The binder covers a patch on a four helix bundle protein where two loops lie side by side, flanked by helix ends. The patch mixes hydrophobic side chains, charged ones and exposed backbone groups that can form hydrogen bonds. All structures and outcomes described here are computed predictions, and none comes from a laboratory measurement.

Target sequence: MAARHNFRKLTIWKEGIELAKETYSTTKIFPTSETYSLTSQMQMCAVSIPSNIAEGTAKRTGKHFLQYLDNSLGSAFEWETQLIIAFEIGYVSKETFKHLERKVQSIQGMITRFIENIEKNIS

The binder is a nanobody of 121 residues with this starting sequence: QVQLVESGGGLVQAGGSLRLSCAASGFTDPVWRMEWYRQAPGKEREGLAFILGNGHGTRYADSVKGRFTISRDNAKNTVYLQMNSLKPEDTAVYYCNVELKLGFGDVDSYWGQGTQVTVSA

The predicted pose of the binder on its target:
């Protein structure tokens, strides 16, 4: 029986969970007009990052796993774009923006390196 | 030279009220974003409410919703935090953050020195 990644032990999954937690905290003070707009979009996007990682670990091939890791990375870029929008319209302070930007860019880098490692294992 | 003057802190009994002020001076550009934060000993700094120059963006942390009100007076370049129904857990140092938007991605951010609020049982 082939061993499968335990997604709960993956750093990228743990960091994705933490980003999602900080997203909920950060968006709580966004204007109520955003409840079904930017707030909802950022929360859903943040949840997608660790969700795609976890789902990918259930896939039977490294190629299918990579597809889900690509989806997770795409969500991380989408989330960063949403953070930039929030910053540009004044919903987050410069301090909060810099903190969250560093976190999401770190997650993007870790996912990218994880993808590269999986690619080496299937070549 | 940019200066922020915070005032209005102090000791108050539970159930009481305080009004914090943060007066901004020395800016040549309109103040874009003002926010109140607080930090209790051993806890992380908590954002409470922010307000934009046009009055938009006023929303409150759940811990203070219904009790605190942020407002601003653009003529005086001053932001206020009206704190009602104060509880001992509101005891913290309260900070004013003021920001200027200079262009895309270009924001200057200034912090006040903080003012202590202590709520006795």
């Amino acid at each position: 029986m082939a061993a499968r990644h335990n997604f709960r032990k993956l750093t990228i999954w743990k960091e994705g969970i933490e980003l999602a937690k900080e997203t909920y905290s950060t968006t709580k003070i966004f204007p109520t007009s955003e409840t079904y707009s930017l707030t909802s979009q950022m929360q859903m996007c943040a949840v997608s990052i660790p969700s795609n990682i976890a789902e990918g670990t259930a896939k039977r091939t490294g190629k299918h796993f990579l597809q889900y890791l690509d989806n997770s990375l795409g969500s991380a870029f989408e989330w960063e774009t949403q953070l930039i929008i929030a910053f540009e319209i004044g919903y987050v302070s410069k301090e909060t923006f810099k903190h969250l930007e560093r976190k999401v860019q770190s997650i993007q880098g870790m996912i990218t390196r994880f993808i590269e490692n999986i690619e080496k294992n299937i070549s | 030279q940019v200066q922020l003057v915070e005032s209005g802190g102090g000791l108050v009994q539970a159930g009481g009220s305080l009004r914090l002020s943060c007066a901004a001076s020395g800016f040549t550009d309109p103040v874009w974003r003002m926010e109140w934060y607080r930090q209790a000993p051993g806890k992380e700094r908590e954002g409470l409410a922010f307000i934009l120059g046009n009055g938009h963006g006023t929303r409150y942390a759940d811990s203070v919703k219904g009790r605190f009100t942020i407002s601003r007076d653009n003529a005086k370049n001053t932001v206020y935090l009206q704190m009602n129904s104060l509880k001992p857990e509101d005891t913290a140092v309260y900070y004013c953050n003021v920001e200027l938007k200079l262009g895309f991605g270009d924001v200057d951010s200034y912090w006040g020195q903080g003012t202590q609020v202590t709520v006795s049982a």

Residues are numbered sequentially along each chain, without an antibody numbering scheme. The nanobody's binding loops are CDR1, CDR2 and CDR3. At the start, its Trp32 and Arg33 in CDR1 meet the target loop around Gly90. Its Phe50 and Arg59 in CDR2 reach the neighbouring loop around Pro31, while CDR3 lies against the target's Phe87, Glu88 and Lys94. Each candidate is made from the best design so far, called the template, and compared with it.

## Candidate 1: G105R

With G105R in CDR3, predicted binding is stronger. The binder's glycine offers only a backbone hydrogen bond to the target's Glu88. Arginine keeps that bond, rests against the target's Ile84 and forms a salt bridge with its Glu101. Although the binder's Arg59 loses touch with the target's Pro31, a side chain at 105 seems to make use of surface that glycine leaves uncovered. This candidate becomes the template.

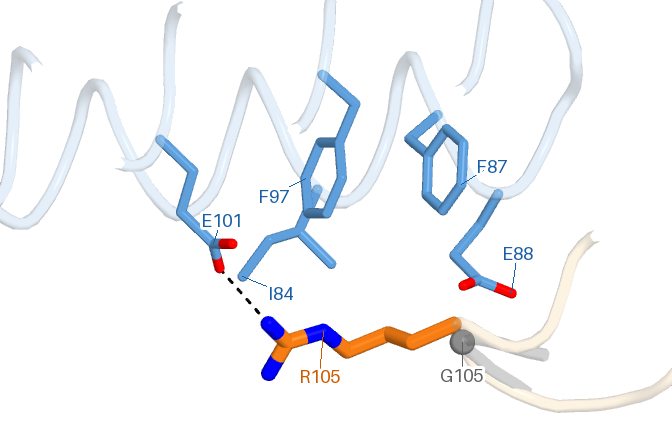
G105R near the target's Ile84, Glu88 and Glu101, with the old residue in gray, the new side chain in orange and target residues in blue. In every panel, a dashed line is a polar contact in that particular model; the discussion ignores those that don't recur across predictions.

## Candidate 2: F104A

The modelled interface deteriorates with F104A, also in CDR3. Phenylalanine lies against the target's Glu88, which alanine hardly reaches. Neighbouring contacts rearrange too: the binder's Lys101 trades its salt bridge with Glu88 for a hydrogen bond to that residue's backbone, and its Arg105 loses a backbone hydrogen bond there. The ring may therefore help hold CDR3 in position. The template keeps Phe104.

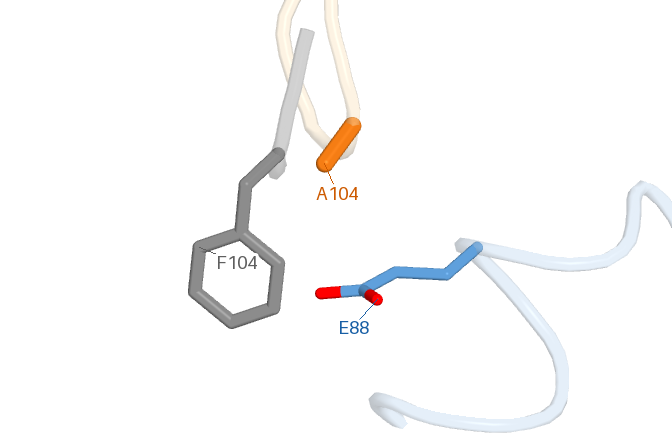
F104A beside the target's Glu88.

## Candidate 3: F50D and S109T

Pairing F50D in CDR2 with S109T in CDR3 makes predicted binding much weaker. In the template, Phe50 sits against the target's Ile29 and Tyr91, and Ser109 against its Lys94. The candidate has no reliable placement on the target, so new contacts cannot be read. Burying a charged aspartate among hydrophobic groups could be costly, but the branched threonine may also contribute. Neither mutation is kept.

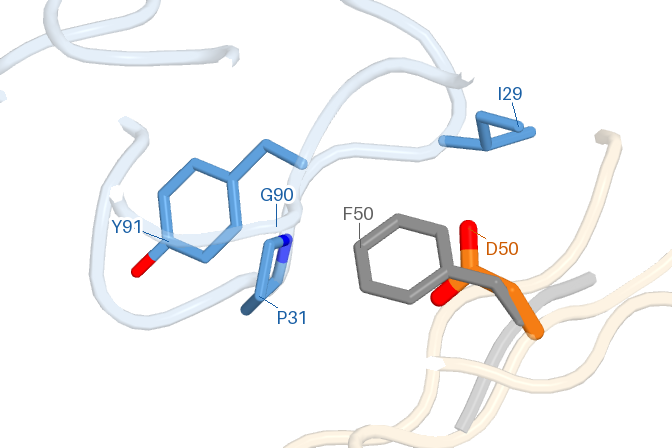
F50D laid onto the earlier design's pose, with the target's Ile29, Pro31, Gly90 and Tyr91.

## Candidate 4: F104L

F104L in CDR3 causes the modelled interface to deteriorate sharply. The phenylalanine that covers the target's Glu88 becomes another hydrophobic residue, yet the binder no longer settles into a credible pose. Together with the alanine result, this suggests that the flat ring matters more than hydrophobicity alone. The contacts do not explain why leucine fares worse than alanine. The template is unchanged.

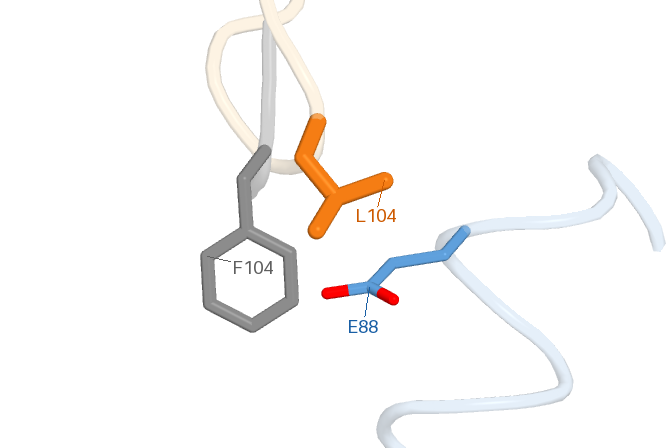
F104L next to the target's Glu88.

## Candidate 5: F50L and F104D

Predicted binding is far weaker when F50L in CDR2 joins F104D in CDR3. The binder gives up one ring against the target's Ile29 and Tyr91 and another against its Glu88, and no dependable pose emerges. Aspartate at 104 would bring a negative charge close to Glu88, a plausible source of repulsion, though this pair alone cannot separate the two effects. Both mutations are dropped.

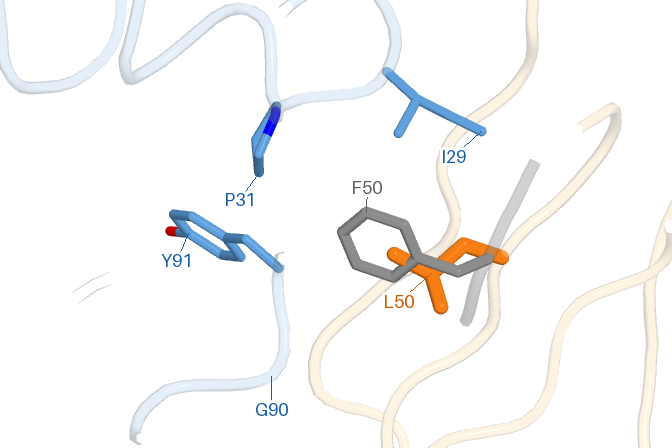
F50L among the target's Ile29, Pro31, Gly90 and Tyr91.

## Candidate 6: K101E

After K101E in CDR3, the modelled interface deteriorates severely. The binder's Lys101 lies along the target's Glu88 and forms a salt bridge with it. Glutamate would replace that attraction with two like charges facing each other, which probably explains why the candidate's position on the target is unresolved. Lys101 stays.

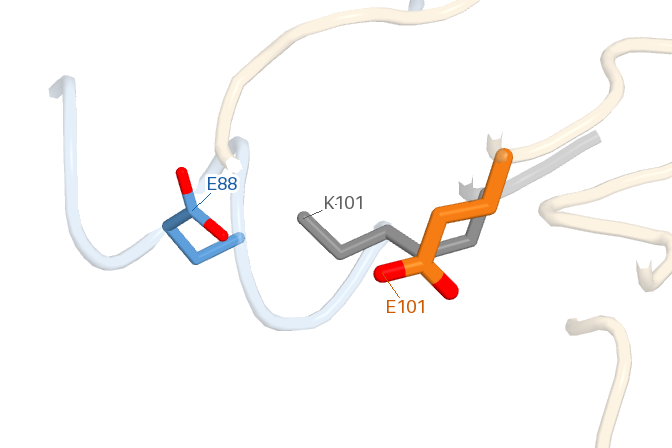
K101E opposite the target's Glu88.

## Candidate 7: V107L

V107L, further along CDR3, leaves predicted binding much weaker. Valine nestles against the target's Phe87 while its backbone hydrogen-bonds to the target's Lys94. With leucine there is no trustworthy pose to inspect. One reading is that space is tight here, so a longer side chain pushes the backbone away from its partner. The template retains valine.

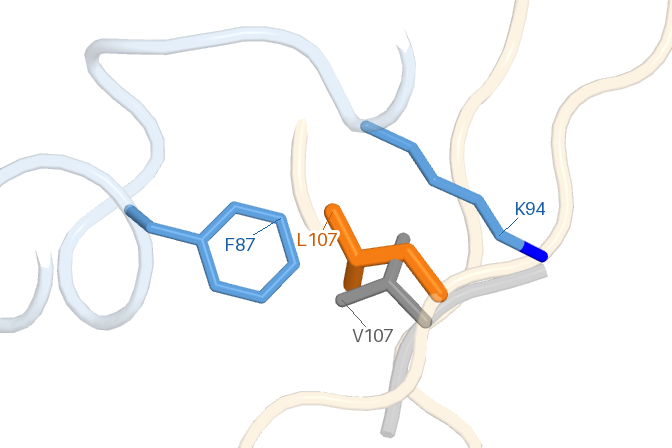
V107L with the target's Phe87 and Lys94.

## Candidate 8: F50Y and R105Y

With F50Y in CDR2 and R105Y in CDR3, predicted binding is about the same. Tyr50 still touches the target's Ile29 and adds a hydrogen bond to its backbone, but loses contact with its Tyr91. Tyr105 keeps the contacts with the target's Ile84 and Glu88, reaches its Phe97, and replaces the salt bridge to its Glu101 with a hydrogen bond. The mutations may each be neutral or may offset one another, and neither is adopted.

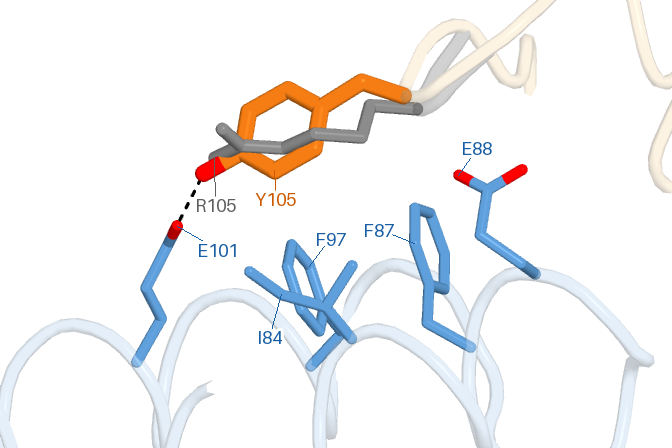
R105Y amid the target's Ile84, Phe87, Glu88, Phe97 and Glu101.

## Candidate 9: N54D and R105L

The modelled interface improves with N54D in CDR2 and R105L in CDR3. Position 54 makes no lasting contact with the target before or after. Leu105 gives up the salt bridge but keeps the backbone hydrogen bond to the target's Glu88, and its side chain fits against Ile84, Phe87, Glu88 and Phe97. The binder's Arg59 also regains the target's Pro31. Filling this largely hydrophobic spot is the likelier source of the gain, although leucine is not tested alone. Both mutations enter the template.

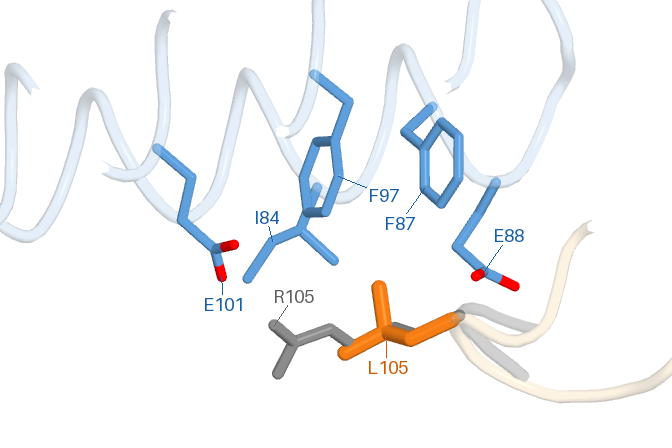
R105L surrounded by the target's Ile84, Phe87, Glu88, Phe97 and Glu101.

## Candidate 10: E99K

E99K in CDR3 gives weaker predicted binding. The binder's glutamate touches the target's Ser93 and hydrogen-bonds to the backbone of its Lys94, whereas lysine finds no steady partner. A carboxylate can accept a hydrogen bond from a backbone amide and a lysine side chain cannot, which may account for the loss. The pose also shifts: the binder's Trp32 moves toward the target's Phe87, and its Arg33 leaves the target's Val92. Glu99 remains.

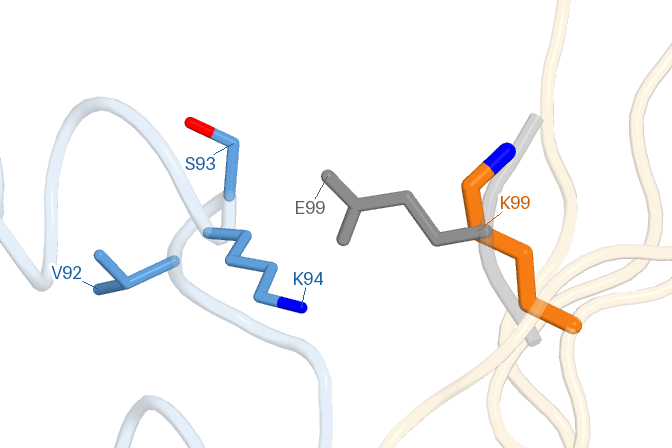
E99K near the target's Val92, Ser93 and Lys94.

## Candidate 11: K101L and V107Y

Combining K101L and V107Y in CDR3 makes the modelled interface deteriorate greatly. Leucine cannot form the salt bridge to the target's Glu88, and tyrosine is far bulkier than the valine beside the target's Phe87. No convincing pose is found. Earlier single mutations show that both positions are sensitive, so either change could be responsible, and neither is carried forward.

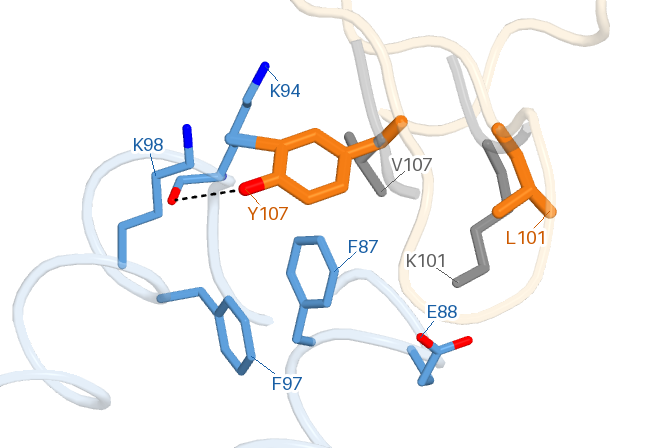
V107Y and K101L with the target's Phe87, Glu88, Lys94, Phe97 and Lys98.

## Candidate 12: F50Q

Predicted binding is weaker with F50Q in CDR2. In the current template, Phe50 contacts the target's Ile29, Pro31 and Tyr91. Glutamine only grazes Ile29, Gly90 and Tyr91, and the binder's Arg59 loses the target's Thr32. A polar amide seems poorly suited to these mostly nonpolar surroundings. The template stands.

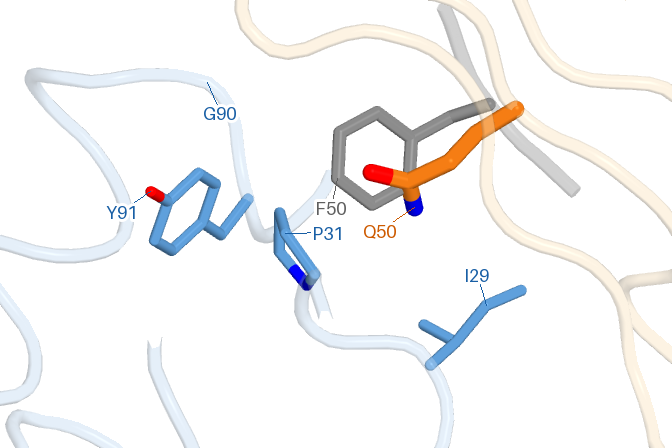
F50Q facing the target's Ile29, Pro31, Gly90 and Tyr91.

## Candidate 13: F50L

F50L on its own leaves the modelled interface essentially level with the template's. Leucine gives up the ring's packing and merely brushes the target's Gly90 and Tyr91. The binder's neighbours appear to compensate: Leu52 now meets Tyr91, and Arg59, though it loses the target's Thr32, hydrogen-bonds to the backbone of Ile29. A ring is thus dispensable here, which points to F104D as the likelier problem in candidate 5, although that had a different template. Without a gain, Phe50 is retained.

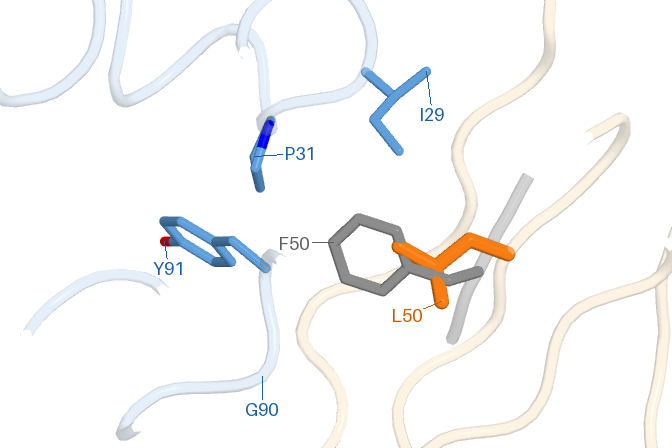
F50L alongside the target's Ile29, Pro31, Gly90 and Tyr91.

## Candidate 14: F50V and L102R

F50V in CDR2 together with L102R in CDR3 yields stronger predicted binding. Position 102 has no steady target contact with either side chain, and Val50 only skims the target's Ile29. The new contacts arise nearby, where the binder's Leu52 moves from the target's Gly90 onto Pro31 and Tyr91, and its Gly53 forms a backbone-to-backbone hydrogen bond with Gly90. The binder's Trp32 and Arg33 give up some packing. A smaller nonpolar residue at 50 may let CDR2 settle closer, but a contribution from Arg102 cannot be excluded. This candidate becomes the template.

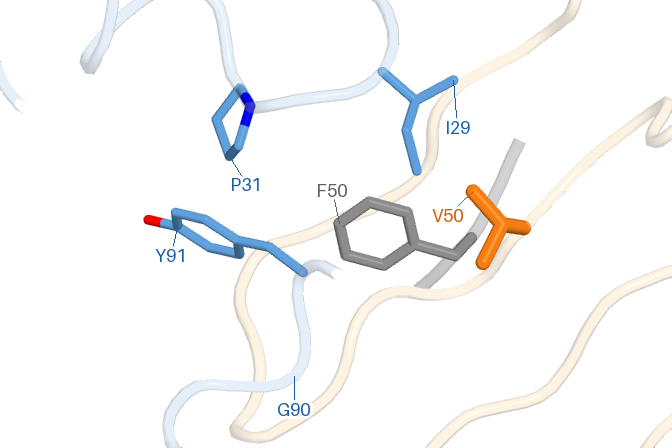
F50V with the target's Ile29, Pro31, Gly90 and Tyr91.

## Candidate 15: F104Q and D108E

With F104Q and D108E, both in CDR3, the modelled interface deteriorates. Glu108 forms a salt bridge with the target's Lys94, which the shorter aspartate scarcely reaches. However, Gln104 has little of the ring's contact with the target's Glu88, and the binder's Leu105 slips off the target's Ile84. Given the other substitutions at 104, losing the ring probably outweighs the new charge pair. Neither mutation is kept.

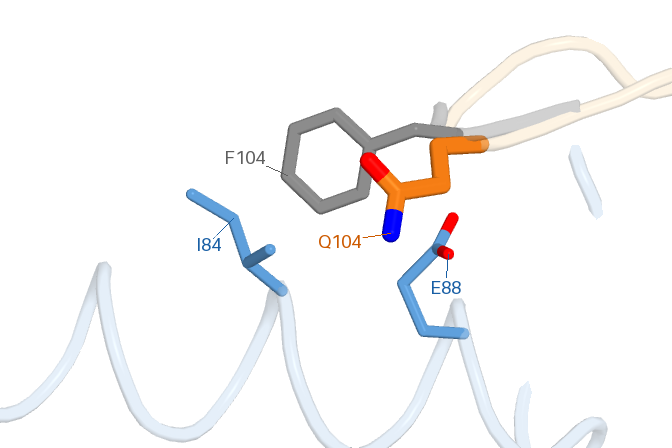
F104Q beside the target's Ile84 and Glu88.

## What the target asks of a binder

The best design overall is candidate 14, which differs from the start by F50V, N54D, L102R and G105L. Its predicted binding is far stronger than the starting design's, and its interface is modelled with confidence.

Final sequence: QVQLVESGGGLVQAGGSLRLSCAASGFTDPVWRMEWYRQAPGKEREGLAVILGDGHGTRYADSVKGRFTISRDNAKNTVYLQMNSLKPEDTAVYYCNVELKRGFLDVDSYWGQGTQVTVSA

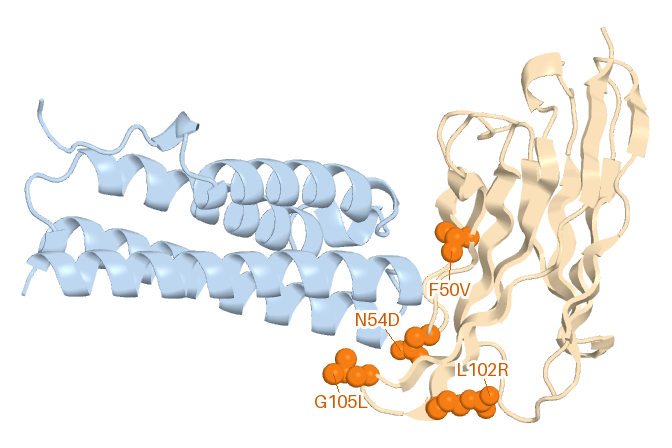
The final complex, with the target in pale blue, the binder in pale orange and the side chains that differ from the start as orange spheres.

The predictions favor a CDR3 fitted closely around the target's Glu88. That means a positive lysine at binder position 101, a phenylalanine ring at 104, and a side chain at 105 that covers the target's Ile84, Phe87 and Phe97, as leucine does in the best design. They also favor a compact valine at 107 and a glutamate at 99, both holding the backbone of the target's Lys94.

In CDR2, a nonpolar residue at 50 is favored, and it can be small when the binder's Leu52 covers the target's Pro31 and Tyr91. The binder's Arg33 and Arg59 hydrogen-bond to the backbones of the target's loops, Trp32 rests on the target's Ile89 and Gly90, and framework Arg45 pairs with its Glu95. These positions are never mutated, so their preferences remain untested.

The predictions argue against reversing the charge at 99 or 101, removing the ring at 104, enlarging 107, or placing glutamine, and probably aspartate, at 50.